Nanobody design against a head decoration protein

The target was a head decoration protein, a type of protein found on the outside of bacteriophage capsids. The site consisted of a helical stretch and its neighbouring loops.

Target sequence: MAEITRDINYTTENELVIGVDAKTSNVLPTTATAYKRGDVVVVDGATNVATHPETATGYHAIIAQDVSVEQATSHAASGIEIPVYVGGEFNAFECSVNGTKLDKAGRLLARAYATNAGLSLTLKLPAGIEDK

Starting nanobody: QVQLVESGGGLVQAGGSLRLSCAASGYTSSISLVGWYRQAPGKERELVAGINRSGDFTYYADSVKGRFTISRDNAKNTVYLQMNSLKPEDTAVYYCAAIKSLGTSFGYWGQGTQVTVSS

Co-folded model of the target and the binder:
């Protein structure tokens, strides 16, 4: 399948989603913070509210789209959810905590956490790429 | 500012045990995860174990799984690395390191403690 939706003017950024089996869900944002596509987030099981973890551990989901502070605040007040990934394979180089991409140590920890916790998320390095 | 001080290193025979301690002082509430790195001569630093603030997540490198145990005592702001069944290849300088809250990288480092395992 080929869709020409990208050109040089819209960046050549790496793809966050690596496979075809990404599973989505919806979560409530909280106020006074932004969410960036690729952010790992903690989801409260009782409230369905997504928050930023302290490190790339303890997370349950990956943010699927950028949400500004203003949008997050408005959505939190209105009960409007934002999309997240809860399953599938993801490029560890495109994952972040609160908008900051993970370094080598962070990627190692995030990958180990997903495996140890038995998440349906798998963080991978692109084929043939060494984590440096 | 956070300061990390390692202790417990030394010389031990293969098969033996050591317990390393990492005592934290300063703004310790800013620490979200503590890790132990090791660096042997001519090698890159390797993260061998880590533990988050709550203690509900631990990490171990494959080379030390089943032999090393990381733990923490939050009342003492201290993280421990229990190293059992030591091998000569575990010989290295061991560094305690910490990630700040909402950080993605190790930003605080101790001075290191030597562990030497004789065959």

Numbering is sequential along each chain and follows no antibody scheme. The target's helical stretch included Ala105, Leu108, Leu109, Ala112 and Tyr113, while its loops presented Glu54, Thr55, Thr57, Val97 and Asp103. All structures and binding effects here were computed, and none was measured. Each candidate was made from the baseline, the best design up to that point, and every replacement was in the binder.

The first candidate had isoleucine in place of both Arg53 in CDR2 and Ser101 in CDR3. By the model's reckoning, it was a far weaker binder than the starting nanobody. Arg53 had formed a salt bridge with target Glu54, which Ser101 only grazed. Isoleucine offers a carboxylate no polar partner, but no reliable pose emerged to confirm that explanation.

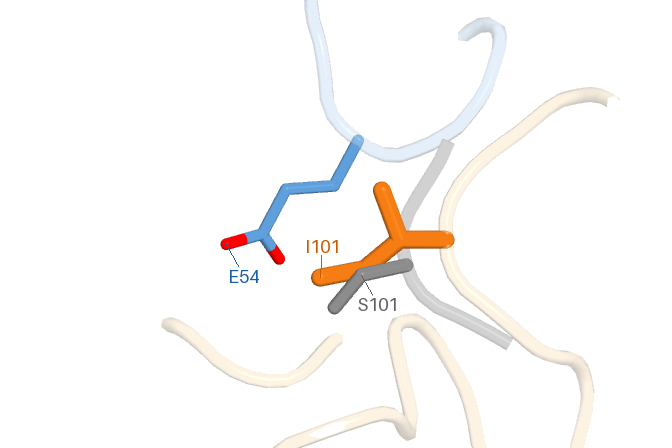
Isoleucine in place of Ser101, overlaid on the earlier pose, with the old side chain gray, the new one orange and target Glu54 blue. The close-ups each come from a single predicted structure, whose polar contacts are dashed; the description keeps to bonds found in a majority of the models.

For proline in place of Thr104 and alanine in place of Ser105, both in CDR3, the computed result was much weaker binding. Thr104 had rested against target Val97, Thr100 and Leu102, and Ser105 had brushed target Asp103. The new contacts were uncertain, though proline may have distorted the loop, and both replacements removed a hydroxyl.

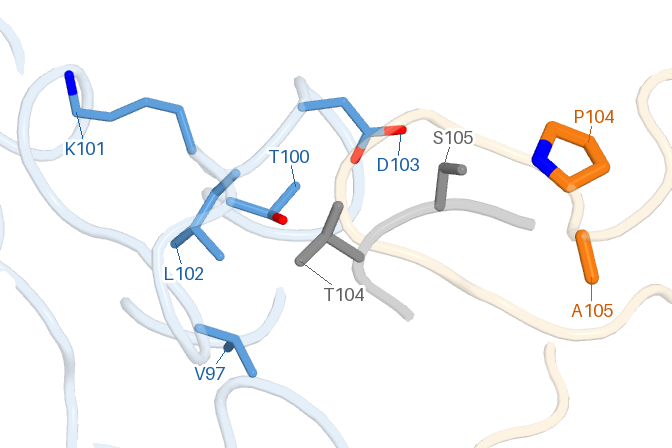
Proline in place of Thr104 and alanine in place of Ser105, overlaid on the earlier pose near target Val97, Thr100, Leu102 and Asp103.

Lysine in place of Arg53, arginine in place of Phe57 and histidine in place of Leu102 were predicted to make the nanobody bind far worse. Phe57 in CDR2 had covered target Thr57, Leu109 and Tyr113, while the other two residues engaged target Glu54. The candidate could not be placed reliably, but a charge probably suited that largely nonpolar patch poorly.

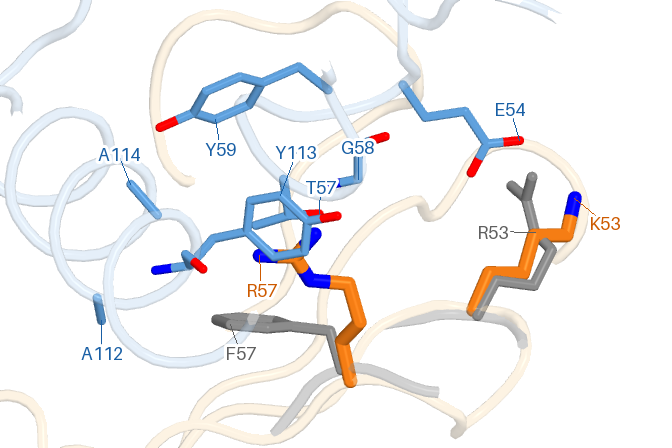
Arginine in place of Phe57 and lysine in place of Arg53, overlaid on the earlier pose near target Glu54, Thr57 and Tyr113.

Per the model, serine in place of Tyr59, aspartate in place of Ser101 and glycine in place of Leu102 lowered affinity sharply. Tyr59 in CDR2 had lain across target Leu108, Leu109 and Ala112, a surface too broad for serine. Aspartate might also have repelled target Glu54, although there was no dependable structure to check.

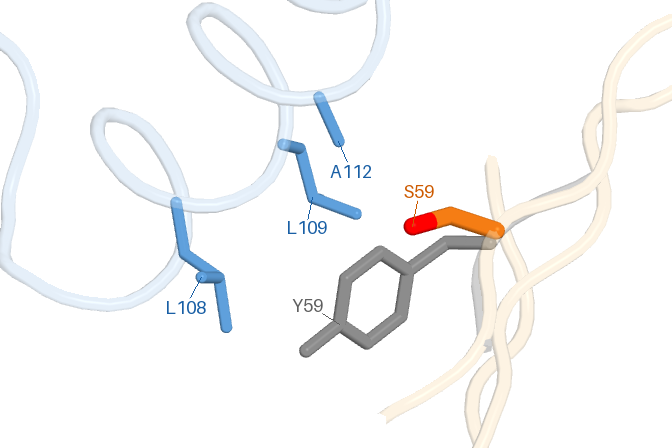
Serine in place of Tyr59, overlaid on the earlier pose near target Leu108, Leu109 and Ala112.

In this model, leucine in place of Arg53 and glycine in place of Leu102 appeared to leave the nanobody better at binding. Leu53 gave up the salt bridge and hardly reached target Glu54. Gly102 kept a main-chain hydrogen bond to that residue's backbone, binder Gly103 gained one too, and binder Phe106 picked up target Leu109. A more flexible CDR3 may have settled closer to the target. This candidate became the baseline.

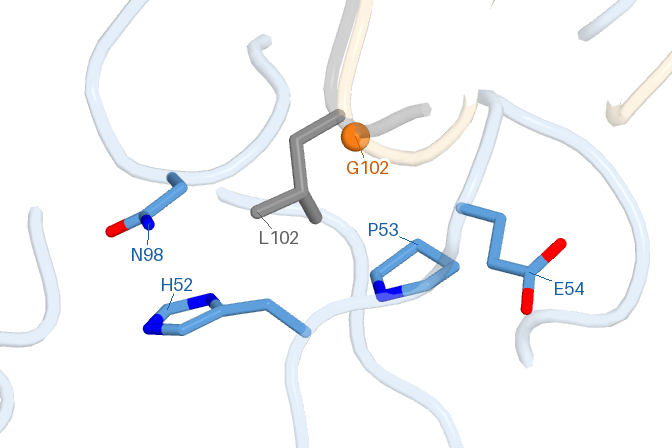
Glycine in place of Leu102, beside target His52, Pro53 and Glu54.

The candidate with glycine in place of Ser101 and serine in place of Thr104 showed a large loss in predicted affinity. Its pose was uncertain. Serine lacked the methyl group that threonine had offered target Val97, Thr100 and Leu102, and a third consecutive glycine may have left the loop too mobile beside target Glu54.

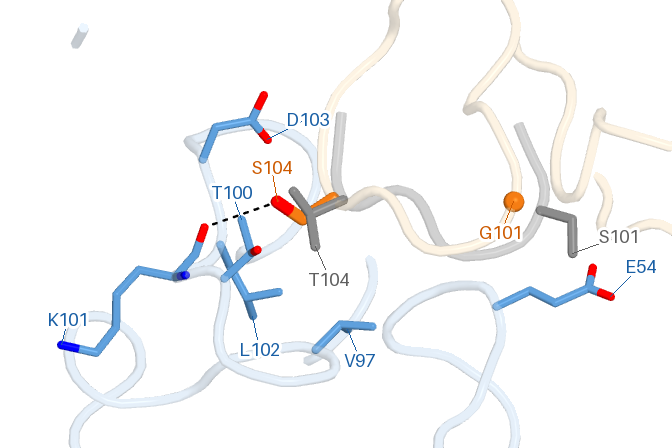
Serine in place of Thr104 and glycine in place of Ser101, with target Glu54, Val97, Thr100 and Leu102.

With asparagine in place of Phe57, histidine in place of Ser101 and glutamine in place of Thr104, the model judged the nanobody a far weaker binder than the baseline. Phe57 had been touching target Thr57, Leu109, Ala112 and Tyr113, and a small amide was presumably a poor substitute for its ring. No trustworthy complex was obtained.

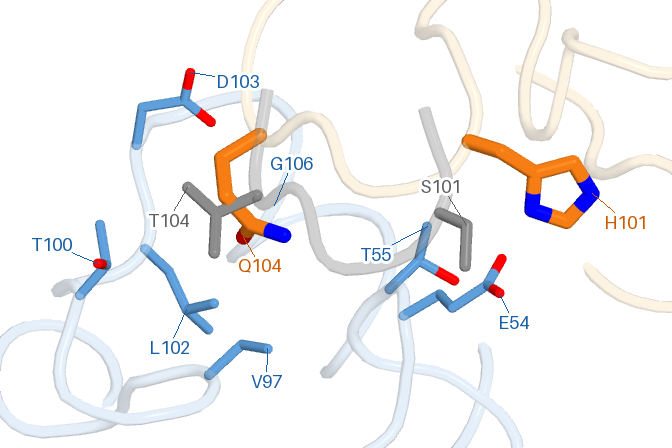
Glutamine in place of Thr104 and histidine in place of Ser101, with target Glu54, Val97 and Leu102.

Much weaker binding was computed for asparagine in place of Leu33, threonine in place of Ser101 and isoleucine in place of Gly102. Leu33 in CDR1 had made a hydrophobic contact with target Leu109. The new arrangement was unresolved, but asparagine may have weakened that contact, and adjacent beta-branched residues may have strained the backbone bonded to target Glu54.

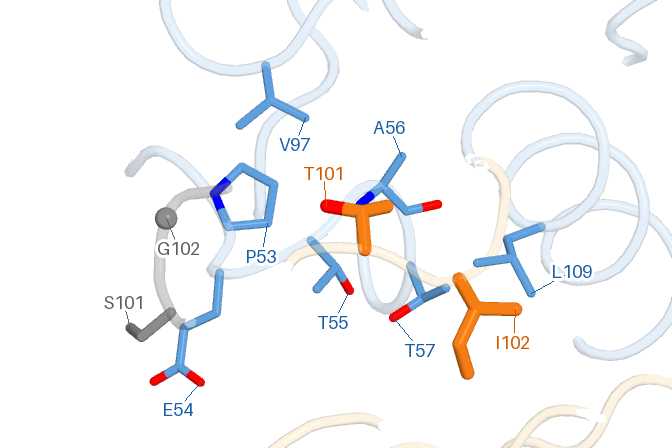
Threonine in place of Ser101 and isoleucine in place of Gly102, overlaid on the earlier pose near target Pro53, Glu54 and Thr55.

Glutamine in place of Leu33 and tyrosine in place of Phe106 made predicted binding far worse. Both original residues had leaned on target Leu109, and Phe106 in CDR3 also met target Ala105. Each replacement brought a polar group to a nonpolar surface, a plausible penalty, though the model found no convincing pose.

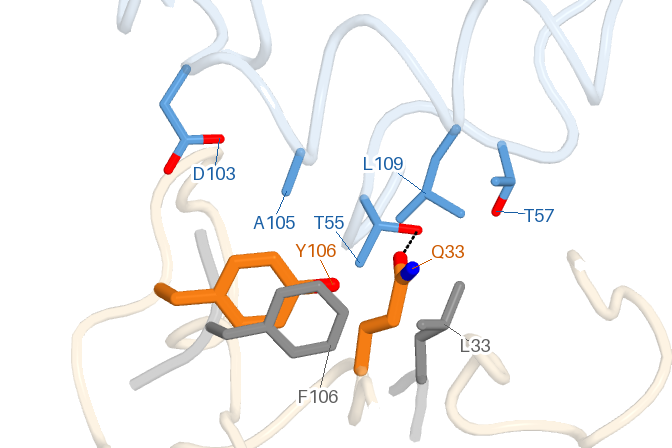
Glutamine in place of Leu33 and tyrosine in place of Phe106, with target Thr55, Ala105 and Leu109.

According to the model, phenylalanine in place of Tyr59 and alanine in place of Ser101 lowered affinity. Phe59 retained target Leu109 and Ala112 and added Leu108, while Ala101 skimmed target Glu54 as serine had. Each position lost a hydroxyl, but the contacts did not explain the decline.

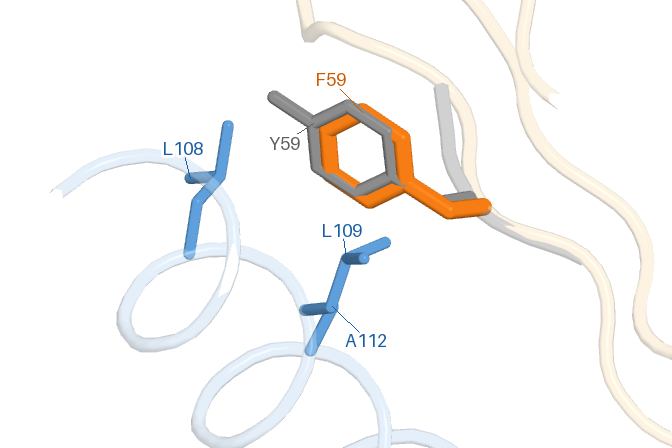
Phenylalanine in place of Tyr59, beside target Leu108, Leu109 and Ala112.

Proline in place of Lys100, arginine in place of Ser101 and lysine in place of Gly103 left the modelled nanobody better at binding. Arg101 lay against target Glu54 and formed a salt bridge, where serine had scarcely reached. Pro100 made no lasting contact, and Lys103 lost glycine's backbone hydrogen bond to Glu54. Binder Ser105 gained a hydrogen bond to target Asp103, while binder Thr104 let go of target Thr100. The new charge pair was a likely contributor, though it was not tested alone. All three replacements entered the baseline.

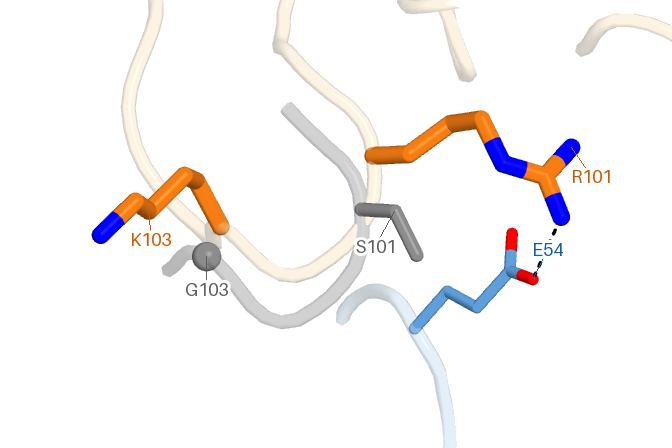
Lysine in place of Gly103 and arginine in place of Ser101, beside target Glu54.

The candidate carrying phenylalanine in place of Leu33 and serine in place of Thr104 registered a large loss in computed affinity. Phe33 still met target Leu109, but Ser104 made only glancing contacts where threonine had sat against target Val97 and Leu102. Binder Phe57 and framework Leu47 both lost target Leu109, gaining target Asn116 and Leu108 respectively, which suggested that the larger ring had displaced its neighbours.

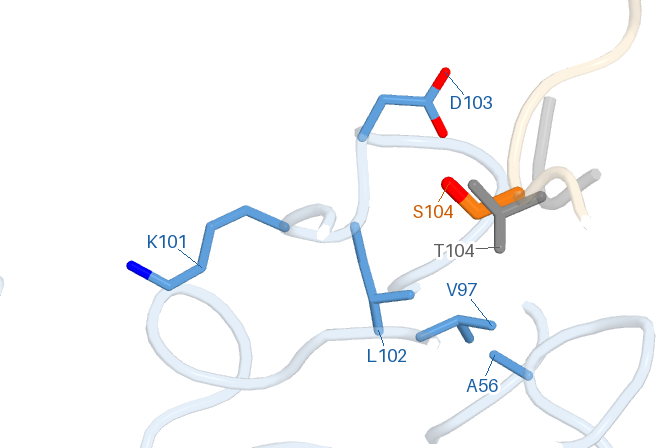
Serine in place of Thr104, with target Val97, Lys101, Leu102 and Asp103.

By the model's estimate, lysine in place of Arg101 and leucine in place of Phe106 gave a far weaker binder than the baseline. Although both were conservative replacements, no clear binding mode remained. Lysine may have matched target Glu54 less well than arginine, or leucine may have covered too little of target Ala105 and Leu109.

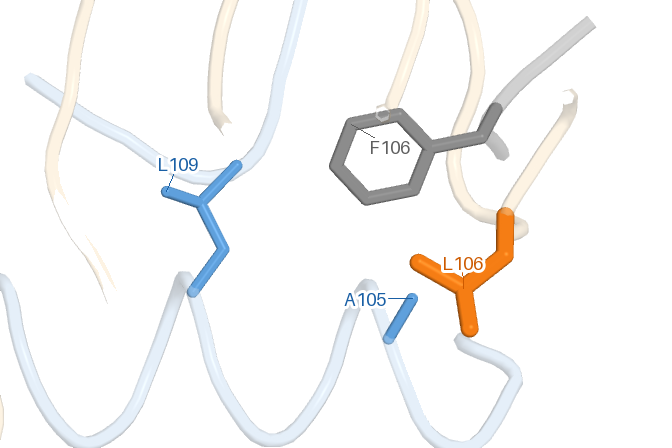
Leucine in place of Phe106, beside target Ala105 and Leu109.

For tyrosine in place of Ile99 and methionine in place of Thr104, the calculation gave much weaker binding. Tyr99 in CDR3 kept the contact with target Thr55, and Met104 reached target Thr100 as well as Val97 and Leu102. However, binder Ser105 lost its hydrogen bond to target Asp103, perhaps because the added bulk shifted the loop.

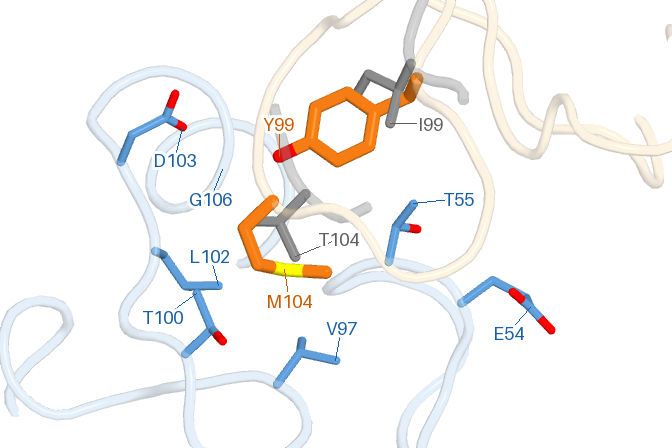
Methionine in place of Thr104 and tyrosine in place of Ile99, with target Thr55, Val97, Thr100, Leu102 and Asp103.

Serine in place of both Asn52 and Thr104 was predicted to make the nanobody bind better. Position 52 in CDR2 had no stable target contact before or after, and Ser104 held target Val97 while releasing Leu102. Binder Ser32 gained contact with target Glu54 and Thr55, and binder Phe57 traded target Leu109 for Asn116. Smaller side chains may have let the loops reseat, and the earlier losses involving Ser104 probably depended on the accompanying replacements. Both serines joined the baseline.

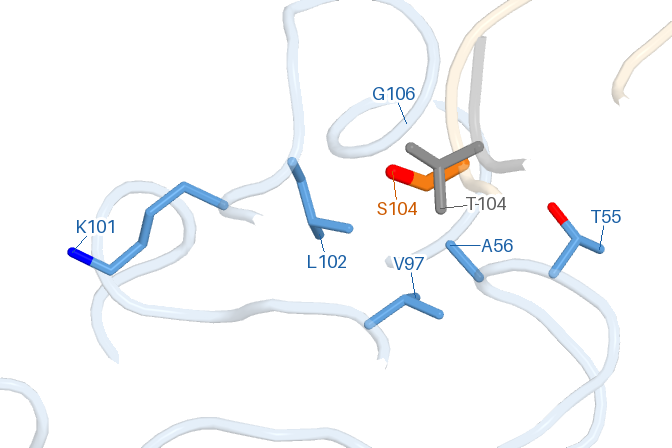
Serine in place of Thr104, with target Thr55, Val97 and Leu102.

Per the model, isoleucine in place of Phe57, tyrosine in place of Ile99 and methionine in place of Phe106 greatly reduced affinity. The phenylalanines had together covered target Ala105, Leu109, Ala112, Tyr113 and Asn116, whereas Ile99 only grazed the target. Removing both rings from the helix was a likely cost, but the pose was too doubtful to interpret.

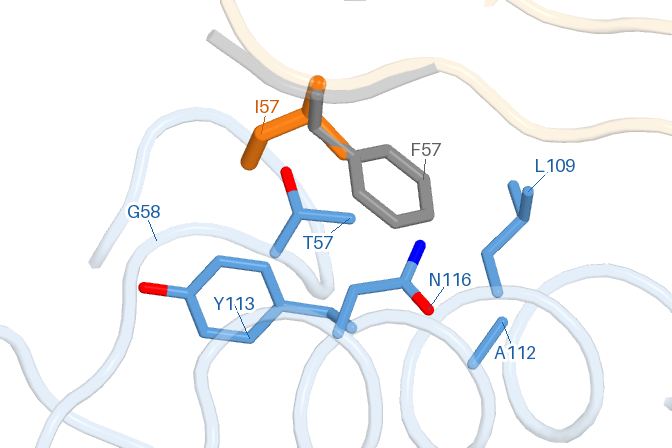
Isoleucine in place of Phe57, overlaid on the earlier pose near target Thr57, Ala112, Tyr113 and Asn116.

In this model, phenylalanine in place of Leu33 and leucine in place of Gly102 appeared to leave the nanobody far worse at binding. Binder Leu102 kept the backbone hydrogen bond to target Glu54 and added packing there. Phe33 retained target Leu109, but both it and binder Ser32 lost target Thr55, again suggesting that a ring fitted poorly at position 33.

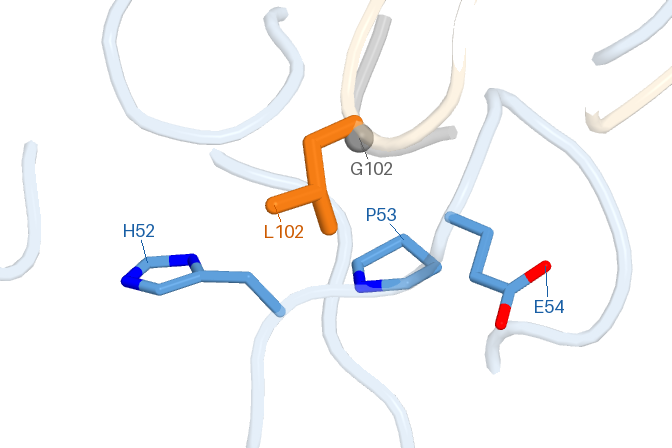
Leucine in place of Gly102, beside target His52, Pro53 and Glu54.

The best design carried Ser52, Leu53, Pro100, Arg101, Gly102, Lys103 and Ser104. It was predicted to bind far better than the starting nanobody, with a confidently modelled interface.

Final sequence: QVQLVESGGGLVQAGGSLRLSCAASGYTSSISLVGWYRQAPGKERELVAGISLSGDFTYYADSVKGRFTISRDNAKNTVYLQMNSLKPEDTAVYYCAAIPRGKSSFGYWGQGTQVTVSS

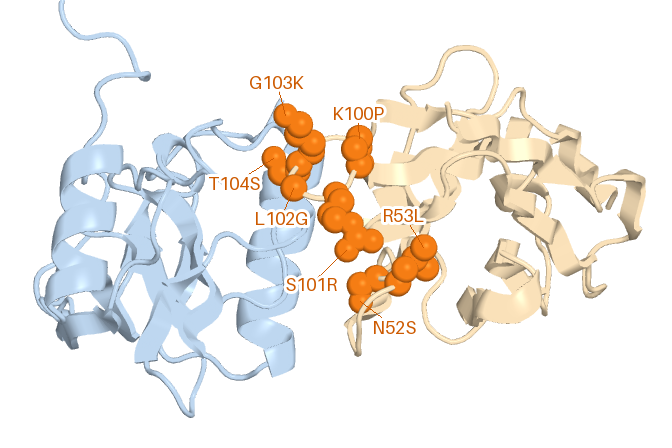
The final complex, with the target pale blue, the binder pale orange and side chains that differ from the start as orange spheres.

Overall, the predictions favored hydrophobic cover for the target helix around Leu109, supplied by binder Leu33, Leu47, Phe57, Tyr59 and Phe106. At target Glu54 and Thr55, they favored a binder with a salt-bridging Arg101, a small Ser32 and backbone hydrogen bonds, made in the final complex by Gly102 and Lys103. Compact binder residues suited the other loop, with Ser104 against target Val97 and Ser105 bonded to target Asp103.

The predictions argued against polar or aromatic replacements for binder Leu33, losing the rings at binder positions 57, 59 or 106, adding a hydroxyl at 106, and putting tyrosine at 99 or proline or a long side chain at 104. Because every candidate combined replacements, these preferences were inferred from combinations and were not established for any position alone.